Designing a minibinder against paraquat-inducible protein B

The binder covers a largely helical surface of paraquat-inducible protein B from Methylobacter tundripaludum. Exposed hydrophobic side chains run along one target helix, with a polar loop beyond its end and acidic residues nearby.

Target sequence: MPIDPKLAQSIDQVLKYLPDVIFDIQNRKDYAKNPAFAADISRLNDFKQQLMIVKDGPMPSSSTLAGIQGAVTNTILPMIESLISANLVMANMGQLNTNRTIEPKDAIDQNVKLTSLQNALQGMLPYLPKAERKRIPPRVVGGKLLFKH

Starting binder, 65 residues: FKGLTISQLHAIAEAGEFEKMSKAEQKEFLDVFIKQLAKEAPELSGDEFSLLAYTYARVKVASKQ

Modelled complex:
Amino acid sequence: MPIDPKLAQSIDQVLKYLPDVIFDIQNRKDYAKNPAFAADISRLNDFKQQLMIVKDGPMPSSSTLAGIQGAVTNTILPMIESLISANLVMANMGQLNTNRTIEPKDAIDQNVKLTSLQNALQGMLPYLPKAERKRIPPRVVGGKLLFKH
Amino acid sequence: FKGLTISQLHAIAEAGEFEKMSKAEQKEFLDVFIKQLAKEAPELSGDEFSLLAYTYARVKVASKQ
């Protein structure tokens, strides 16, 4: 294994949870018509694949590792936090919505997996070279993406 | 923000206006959004409720950055 053993171990922890989270999100019917969720799934799958390549492939460049650090900090962690927060709204207020497509209990159960993934992602950061630390600029919410015209 | 429907609040978030608000305005917008969502929740479809919950979550997370 050509990477730092501690980085490799941290990647293994992320890969322990990430596929189950992707599967759970992909199979939610309430997400099926929302293009923001489709984009989020695509980003998670790309990230998963990149981690698998880095873990098992030849020694990655410092630039590749810094790109992963930037992706975690600026894209993946904010996405995971948003998913957790949305599920908390559904868990706390879902009983008010009589037409709901997810039960509060299932949102809470999904958050257990999301929190485990969040912790694993945070645990990977100390072993990555730093890109310039900044978050991804605020994402366009929903389908009205680029501007207010 | 008070007096707006959840559809109007959603439109403001979709237009990118949230990012232009002051920190105080963002806090007020989030508080009004979640209260209005609760008020209208019985009338919403499950897909509408989930979309609005996700919109709220994304702008809330963005406000921390």
């Amino acid at each position: 294994m050509p990477i730092d053993p501690k980085l490799a171990q941290s990647i293994d922890q992320v890969l322990k949870y990430l596929p189950d989270v992707i599967f759970d999100i992909q199979n939610r019917k309430d997400y099926a018509k929302n293009p923001a969720f489709a984009a989020d799934i695509s980003r998670l799958n790309d990230f998963k694949q990149q981690l698998m390549i880095v873990k098992d492939g030849p020694m990655p460049s410092s630039s590749t590792l810094a790109g992963i650090q930037g992706a975690v900090t600026n894209t993946i962690l904010p996405m995971i936090e948003s998913l957790i927060s949305a599920n908390l709204v559904m868990a706390n207020m879902g009983q008010l919505n009589t037409n709901r497509t997810i039960e509060p209990k299932d949102a809470i159960d999904q958050n257990v997996k999301l929190t485990s993934l969040q912790n694993a992602l945070q645990g990977m950061l100390p072993y990555l070279p730093k890109a310039e630390r900044k978050r991804i600029p605020p994402r366009v919410v929903g389908g009205k993406l680029l501007f207010k015209h | 923000f008070k007096g707006l429907t959840i559809s109007q609040l959603h439109a403001i978030a979709e237009a990118g206006e949230f990012e232009k608000m002051s920190k105080a305005e963002q806090k007020e917008f989030l508080d009004v959004f979640i209260k209005q969502l609760a008020k209208e929740a019985p009338e919403l479809s499950g897909d509408e409720f989930s979309l609005l919950a996700y919109t709220y979550a994304r702008v809330k997370v963005a406000s921390k950055q």

Every structure and binding outcome here comes from computation rather than experiment. Each design is compared with the baseline, the best binder so far, and substitutions carry forward only when it becomes the new baseline. Substituted residues always belong to the binder, and the partners they touch belong to the target.

Binder Glu19 grazes target Pro138, while Leu37 rests against Met93. Is a design with Glu19Ala and Leu37Glu likely to gain or lose affinity?

Prediction: It is likely to lose a great deal. No reliable bound arrangement emerges. A charged carboxylate is a poor partner for methionine, so the substitution at 37 is the likelier cause, though the two are not separated.

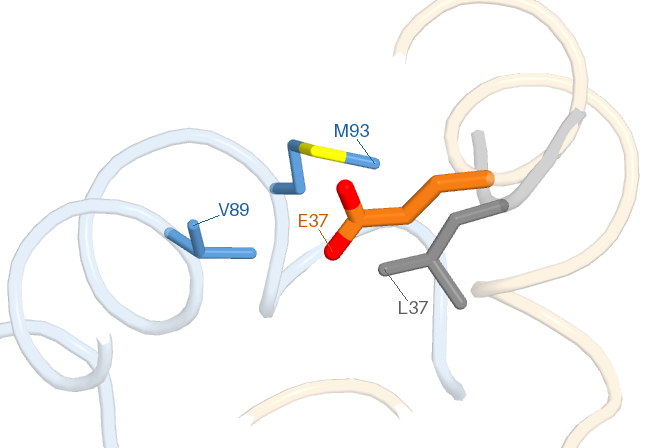
Leu37Glu overlaid on the baseline pose near target Val89 and Met93, with the old side chain gray, the new one orange and target residues blue. These views use one predicted model apiece and draw its polar contacts as dashes; the discussion ignores those that don't recur across predictions.

Binder Ala13 lightly touches target Val141. Ala41 contacts Leu96 and Asn97, making a backbone hydrogen bond to the latter. If the binder carried Ala13Glu and Ala41Pro, would binding get stronger?

Prediction: No, it would be expected to weaken sharply. The binder cannot be placed with confidence. Proline lacks an amide hydrogen and may distort the end of the binder's second helix, where it meets Asn97.

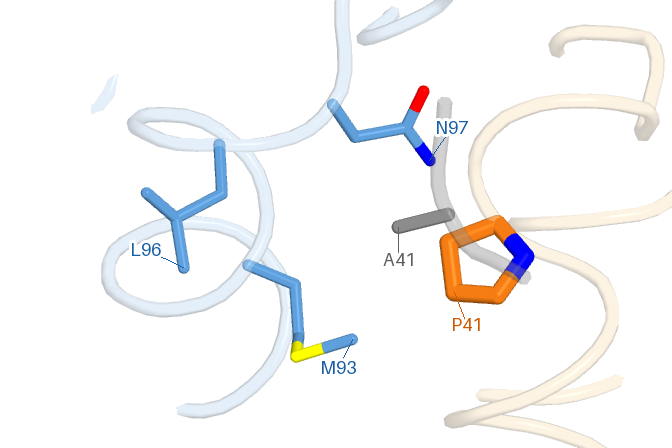
Ala41Pro near target Met93, Leu96 and Asn97.

Binder Phe49 lies across target Met90, Met93, Gly94 and Asn97, and Ser50 hydrogen-bonds to Asp30. What is the verdict on Phe49Gly with Ser50Leu?

Prediction: Strongly detrimental, with no dependable model of the complex. Glycine removes a broad hydrophobic surface, and leucine cannot replace serine's hydroxyl. Either loss could be responsible.

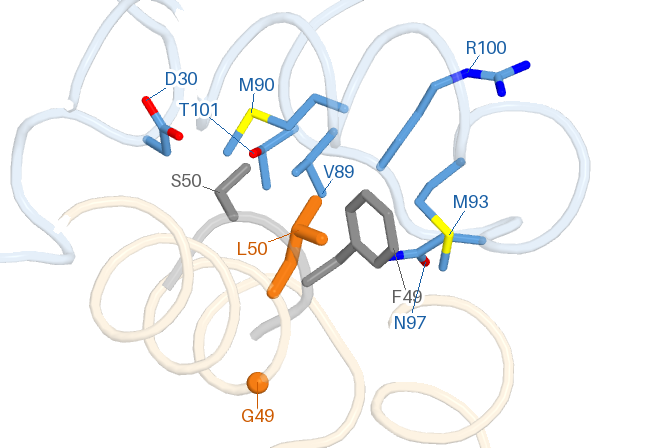
Phe49Gly and Ser50Leu with target Asp30, Met90, Met93 and Asn97.

Binder Glu14 contacts target Val141, Leu44 makes backbone hydrogen bonds to Asn97 and Asn99, and Lys64 forms a salt bridge with Glu81. Is my colleague right that Glu14Trp, Leu44Phe and Lys64His give poorer binding than the baseline?

Prediction: Yes, modelled binding is much poorer. Trp14 reaches target Gly142, Gly143 and Lys144, and Phe44 keeps both hydrogen bonds, but His64 only brushes Glu81. Binder Ala41 loses its packing against Asn97, and Ala53 against Met90. The new peripheral contacts apparently fail to offset these losses.

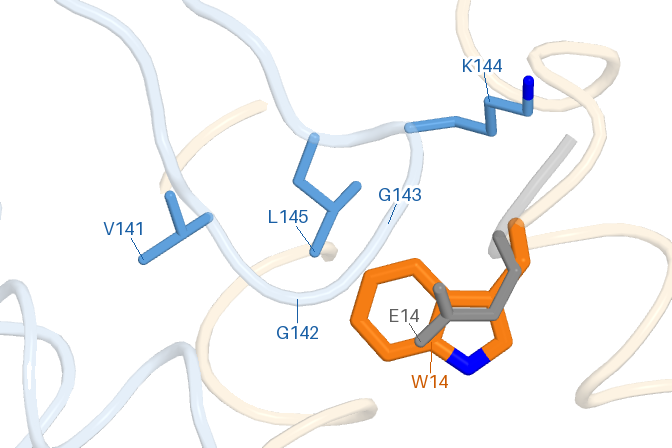
Glu14Trp beside target residues Val141 through Leu145.

Binder Ala41 and Leu44 both engage target Asn97 through their backbones, and Leu44 also bonds to Asn99. Is the binder worse than the baseline after Ala41Leu and Leu44Asp?

Prediction: Yes, it is computed to bind far worse. The binder shifts, Leu41 bonds to Asn99 instead, and Asp44 retains just a faint contact there. Binder Gly46 loses its bond to Asn99, and Leu37 leaves Met93. Changing side chains seems to have disrupted the backbone's fit against the target loop.

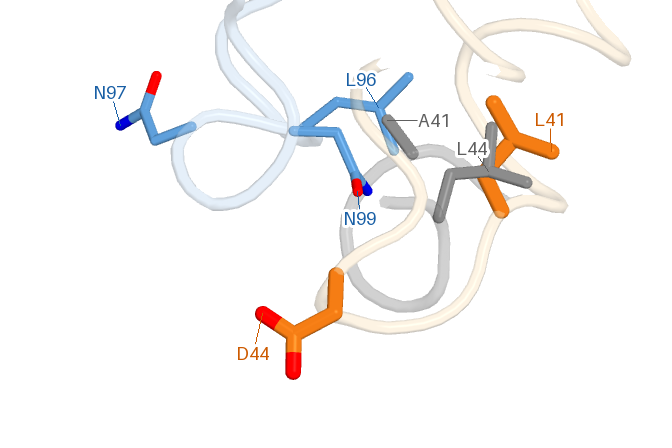
Ala41Leu and Leu44Asp near target Leu96, Asn97 and Asn99.

Binder Ile34 sits against target Val89 and Met93, Leu51 skims Asn34, and Arg58 hydrogen-bonds to the backbone of Val140. Are Ile34Leu, Leu51Glu and Arg58Lys likely to raise or lower affinity?

Prediction: They are likely to raise it, and this design becomes the baseline. Lys58 forms a salt bridge with target Asp40. Leu34 touches Val89 and Met93 only lightly, as Glu51 does Tyr31 and Asn34. Binder Asp47 gains contact with Asp30 and Tyr54 with Tyr31, while Ala53 loses Met90 and Tyr54 loses Ala86. The new charge pair is a plausible reason, but the three substitutions share the credit.

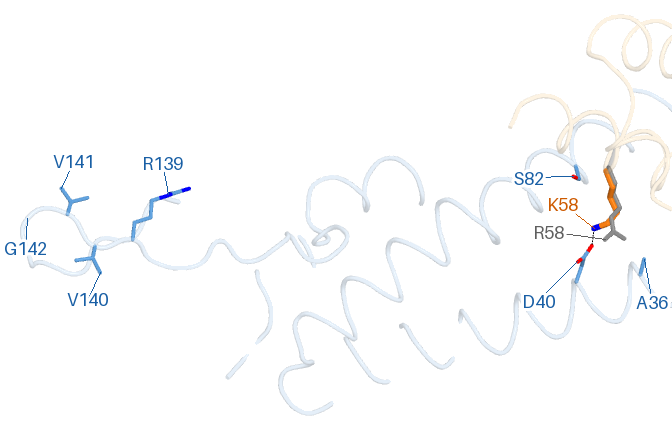
Arg58Lys with target Asp40, Ser82 and Val140.

Binder Leu34 lies at the edge of target Val89 and Met93, Ala38 grazes Met93 and Leu96, and Phe49 spans Met90, Met93, Gly94 and Asn97. Would Leu34Gln, Ala38Tyr and Phe49Met strengthen binding?

Prediction: No, modelled binding weakens. Gln34 and Tyr38 both settle against Met93, Tyr38 also covers Leu96, and binder Asp47 gains a salt bridge with target Lys33. However, Met49 misses Gly94, binder Ala41 loses its packing against Leu96 and Asn97, and Pro42 loses a backbone hydrogen bond to Thr98. Added bulk may come at the expense of fit along the loop.

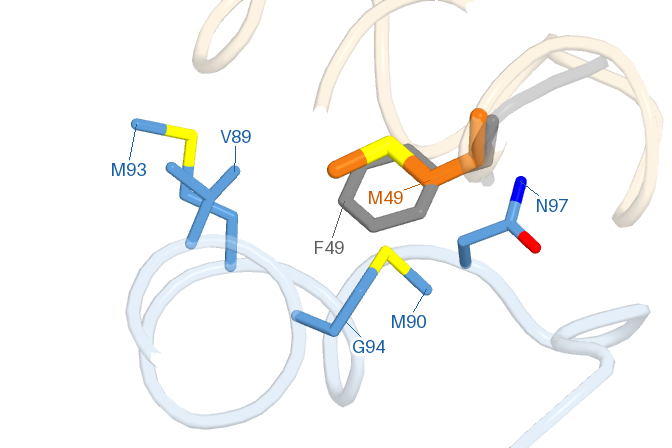
Phe49Met against target Met90, Met93, Gly94 and Asn97.

With the same light contacts at binder Leu34 and the same broad ones at Phe49, what is the verdict on Leu34Glu and Phe49Tyr?

Prediction: Highly detrimental in the model. Glu34 makes no lasting contact. Tyr49 hydrogen-bonds to the backbone of target Val89, Met90 and Met93, but gives up Gly94 and Asn97. Binder Pro42 and Gly46 lose their bonds to Thr98 and Asn99. Accommodating the hydroxyl may pull the ring out of position, although Glu34 could also contribute.

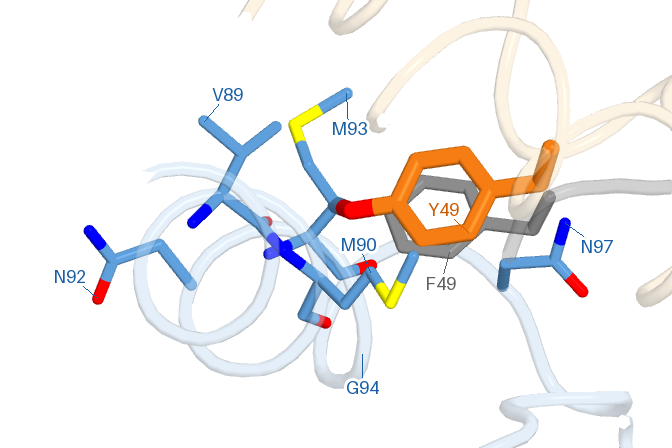
Phe49Tyr with target Val89, Met90, Met93, Gly94 and Asn97.

Binder Leu44 bonds to target Asn97 and Asn99, close to where Phe49 covers the two methionines. My colleague expects Leu44Ile with Phe49Leu to bind more poorly than the baseline. Is that so?

Prediction: Yes, the computed binding is weaker. Ile44 keeps only the Asn97 bond, Leu49 no longer reaches Met90 or Gly94, and binder Pro42 loses its bond to Thr98. Hydrophobicity alone seems insufficient, since leucine lacks the flat face of a ring and isoleucine branches close to the backbone.

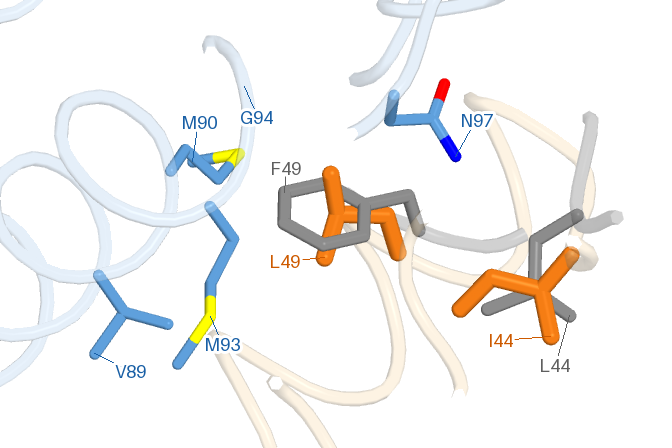
Leu44Ile and Phe49Leu near target Met90, Met93, Gly94 and Asn97.

Binder Leu37 leans on target Met93, and Leu44 holds Asn97 and Asn99 by its backbone. Do Leu37Asn and Leu44Ala make a worse binder?

Prediction: Yes, much worse by calculation, and the binding mode becomes uncertain. Asparagine offers the methionine little nonpolar surface. Alanine can still make backbone bonds, but the leucine side chain may help hold the binder's loop in shape.

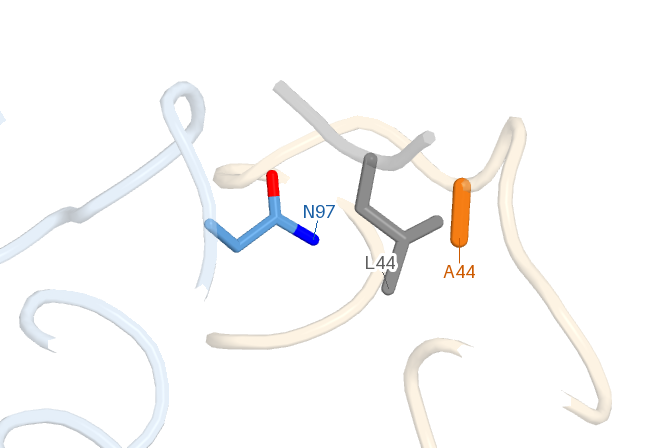
Leu44Ala beside target Asn97.

Binder Gly46 makes a backbone-to-backbone hydrogen bond with target Asn99, Ala53 touches Val89, and Val61 meets Pro78, Glu81 and Ser82. Should affinity rise or fall with Gly46His, Ala53Ile and Val61Tyr?

Prediction: It is expected to fall steeply. His46 contacts Asp30, Asn99 and Thr101, Ile53 contacts Ala86, Val89 and Met90, and Tyr61 keeps Pro78 and Glu81. Yet the binder moves, and its bonds from Gly46 and Leu44 to Asn99 and from Pro42 to Thr98 disappear. The larger side chains probably prevent a close approach.

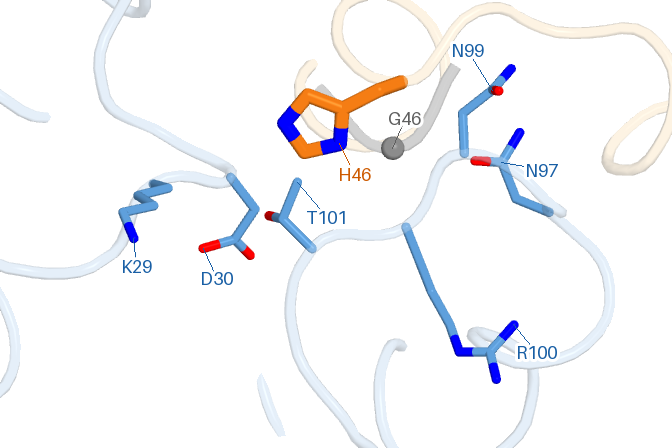
Gly46His among target Asp30, Asn97, Asn99 and Thr101.

Binder Ser7 has no regular partner, Ser50 bonds to target Asp30 and touches Tyr31, and Ala57 nestles against Ser82, Ser85 and Ala86. Would binding get stronger with Ser7Asp, Ser50Val and Ala57Gly?

Prediction: No, a large loss is predicted, and no trustworthy complex results. Valine, like leucine earlier, cannot hydrogen-bond to Asp30 through its side chain. Glycine removes a snug methyl group and may loosen the binder's third helix.

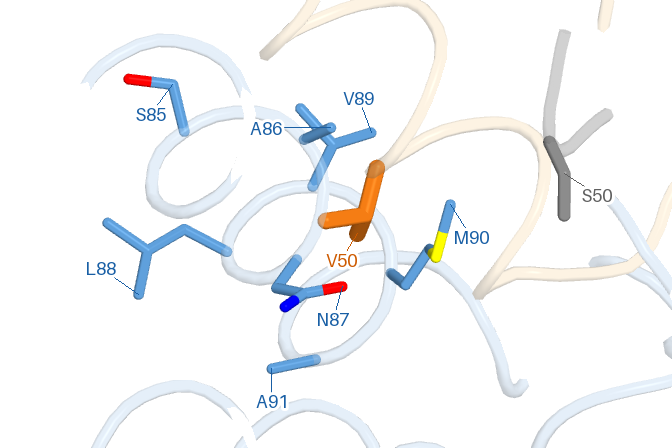
Ser50Val overlaid on the baseline pose, with target residues Ser85 through Ala91.

Binder Gly46 bonds to target Asn99, Val61 contacts Pro78, Glu81 and Ser82, and Lys64 pairs with Glu81. How do Gly46Ile, Val61Met and Lys64Tyr fare?

Prediction: They are severely detrimental, leaving the binder's placement unresolved. Isoleucine likely crowds the target loop, while the other two substitutions alter the fit and remove a positive charge at the opposite end of the helix.

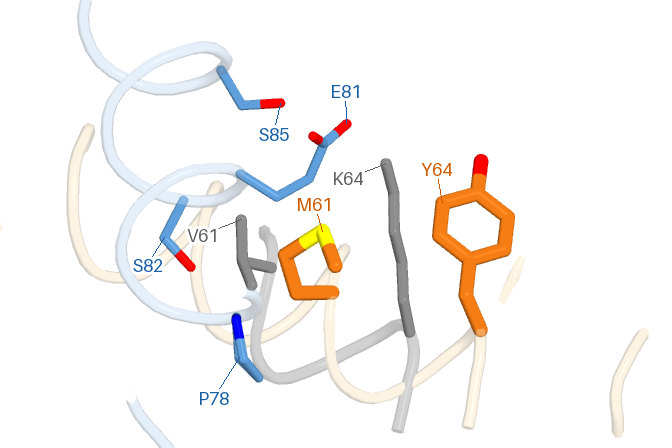
Val61Met and Lys64Tyr near target Pro78, Glu81, Ser82 and Ser85.

Binder Phe1 and Lys2 have no persistent contact with the target. Is my colleague right to think that Phe1Met and Lys2Ser give poorer binding than the baseline?

Prediction: No, this design is predicted to bind more strongly and becomes the baseline. Neither new residue engages the target, and binder Lys64 loses its salt bridge with Glu81. The contacts do not explain the gain.

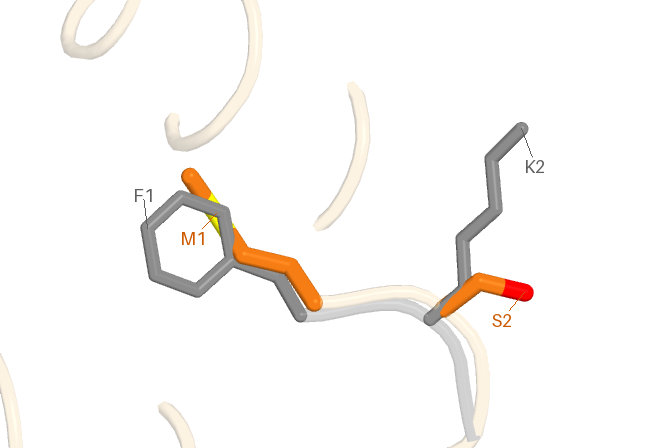
Phe1Met and Lys2Ser, with no target residue near enough to be drawn.

Binder Ala38 brushes target Met93 and Leu96, Gly46 bonds to Asn99, and Ala57 fits against Ser82, Ser85 and Ala86. Is the binder worse after Ala38Leu, Gly46Gln and Ala57Asn?

Prediction: Yes, modelled binding is far worse, with no convincing docked structure. All three substitutions add bulk. Histidine, isoleucine and glutamine at 46 each accompany a large predicted loss, suggesting little room there.

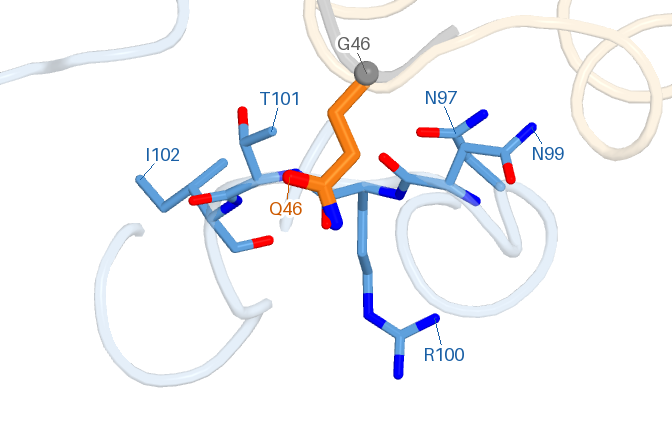
Gly46Gln overlaid on the baseline pose near target Asn97, Asn99, Arg100 and Thr101.

Binder Ala53 faces target Val89, and Val61 lies against Pro78, Glu81 and Ser82. Is affinity likely to be gained or lost with Ala53Lys and Val61Pro?

Prediction: A major loss is likely, and the bound geometry is unclear. Lysine brings length and charge to a tight hydrophobic contact, and proline probably disturbs the helix.

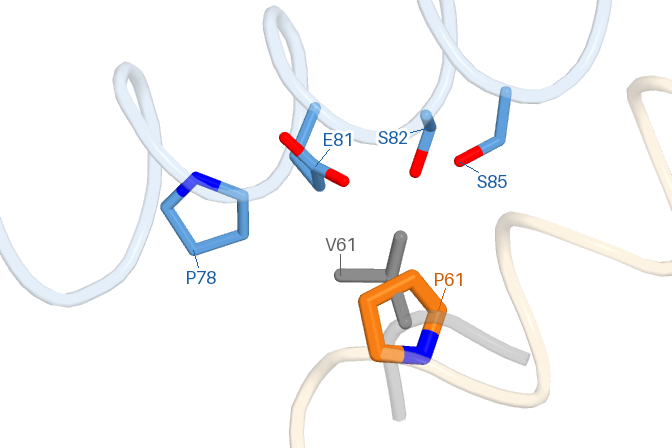
Val61Pro overlaid on the baseline pose near target Pro78, Glu81, Ser82 and Ser85.

Binder Leu37 contacts target Met93, Pro42 makes a backbone bond to Thr98, and Ala53 touches Val89. Would Leu37Pro, Pro42Ala and Ala53Leu tighten binding?

Prediction: No, it would be expected to weaken greatly. The model settles on no credible arrangement. Proline may break the binder's second helix, and Ala42 may loosen its end. Leucine at 53, like isoleucine and lysine, may simply be too large.

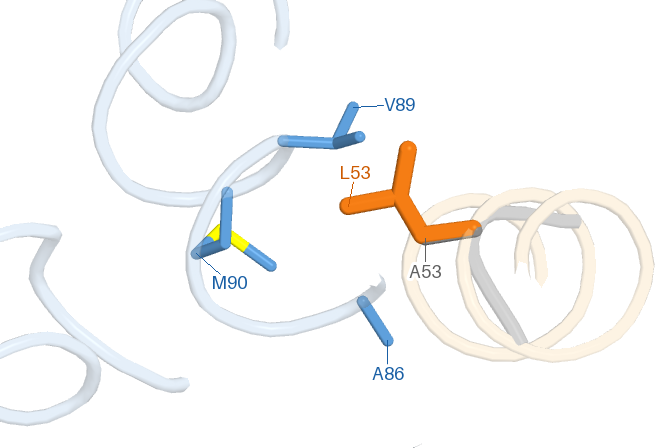
Ala53Leu facing target Ala86, Val89 and Met90.

The best design carries Phe1Met, Lys2Ser, Ile34Leu, Leu51Glu and Arg58Lys. It is predicted to bind far better than the starting binder, and its interface is modelled with confidence.

Final sequence: MSGLTISQLHAIAEAGEFEKMSKAEQKEFLDVFLKQLAKEAPELSGDEFSELAYTYAKVKVASKQ

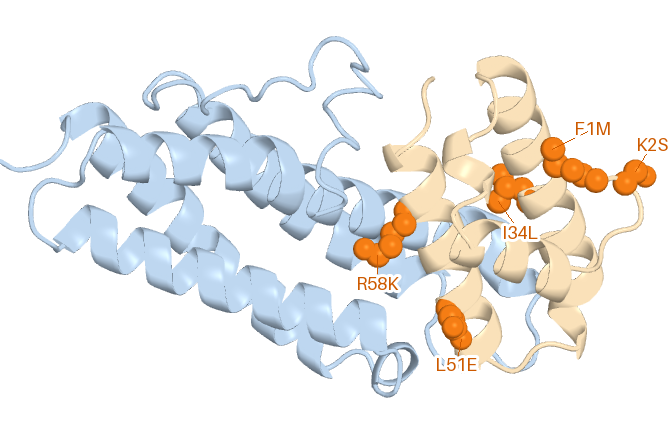
The final complex, with the target pale blue, the binder pale orange and side chains that differ from the start as orange spheres.

What does this target want from a binder? Every design changes several residues, so preferences at single positions are inferences. The predictions favor nonpolar cover for the target's Val89, Met90 and Met93, supplied by binder Phe49, Leu37 and the ring of Tyr56. They favor alanine at 53 and 57, where the helices approach closely, and a compact valine at 61. Binder Ala41, Pro42, Leu44 and Gly46 preserve the backbone bonds to target Asn97, Thr98 and Asn99. For the acidic residues, the predictions favor binder Ser50 at target Asp30, and binder Tyr54 and Lys58 at Asp40, with Tyr54 also lying against Tyr31, Phe37 and Leu83.

They disfavor extra bulk at 41, 46 and 53, polar residues at 37, loss of the hydroxyl at 50, new prolines in helices, and every replacement tried for Leu44 or Phe49. Above all, they favor keeping the close fit to the target loop over adding contacts elsewhere.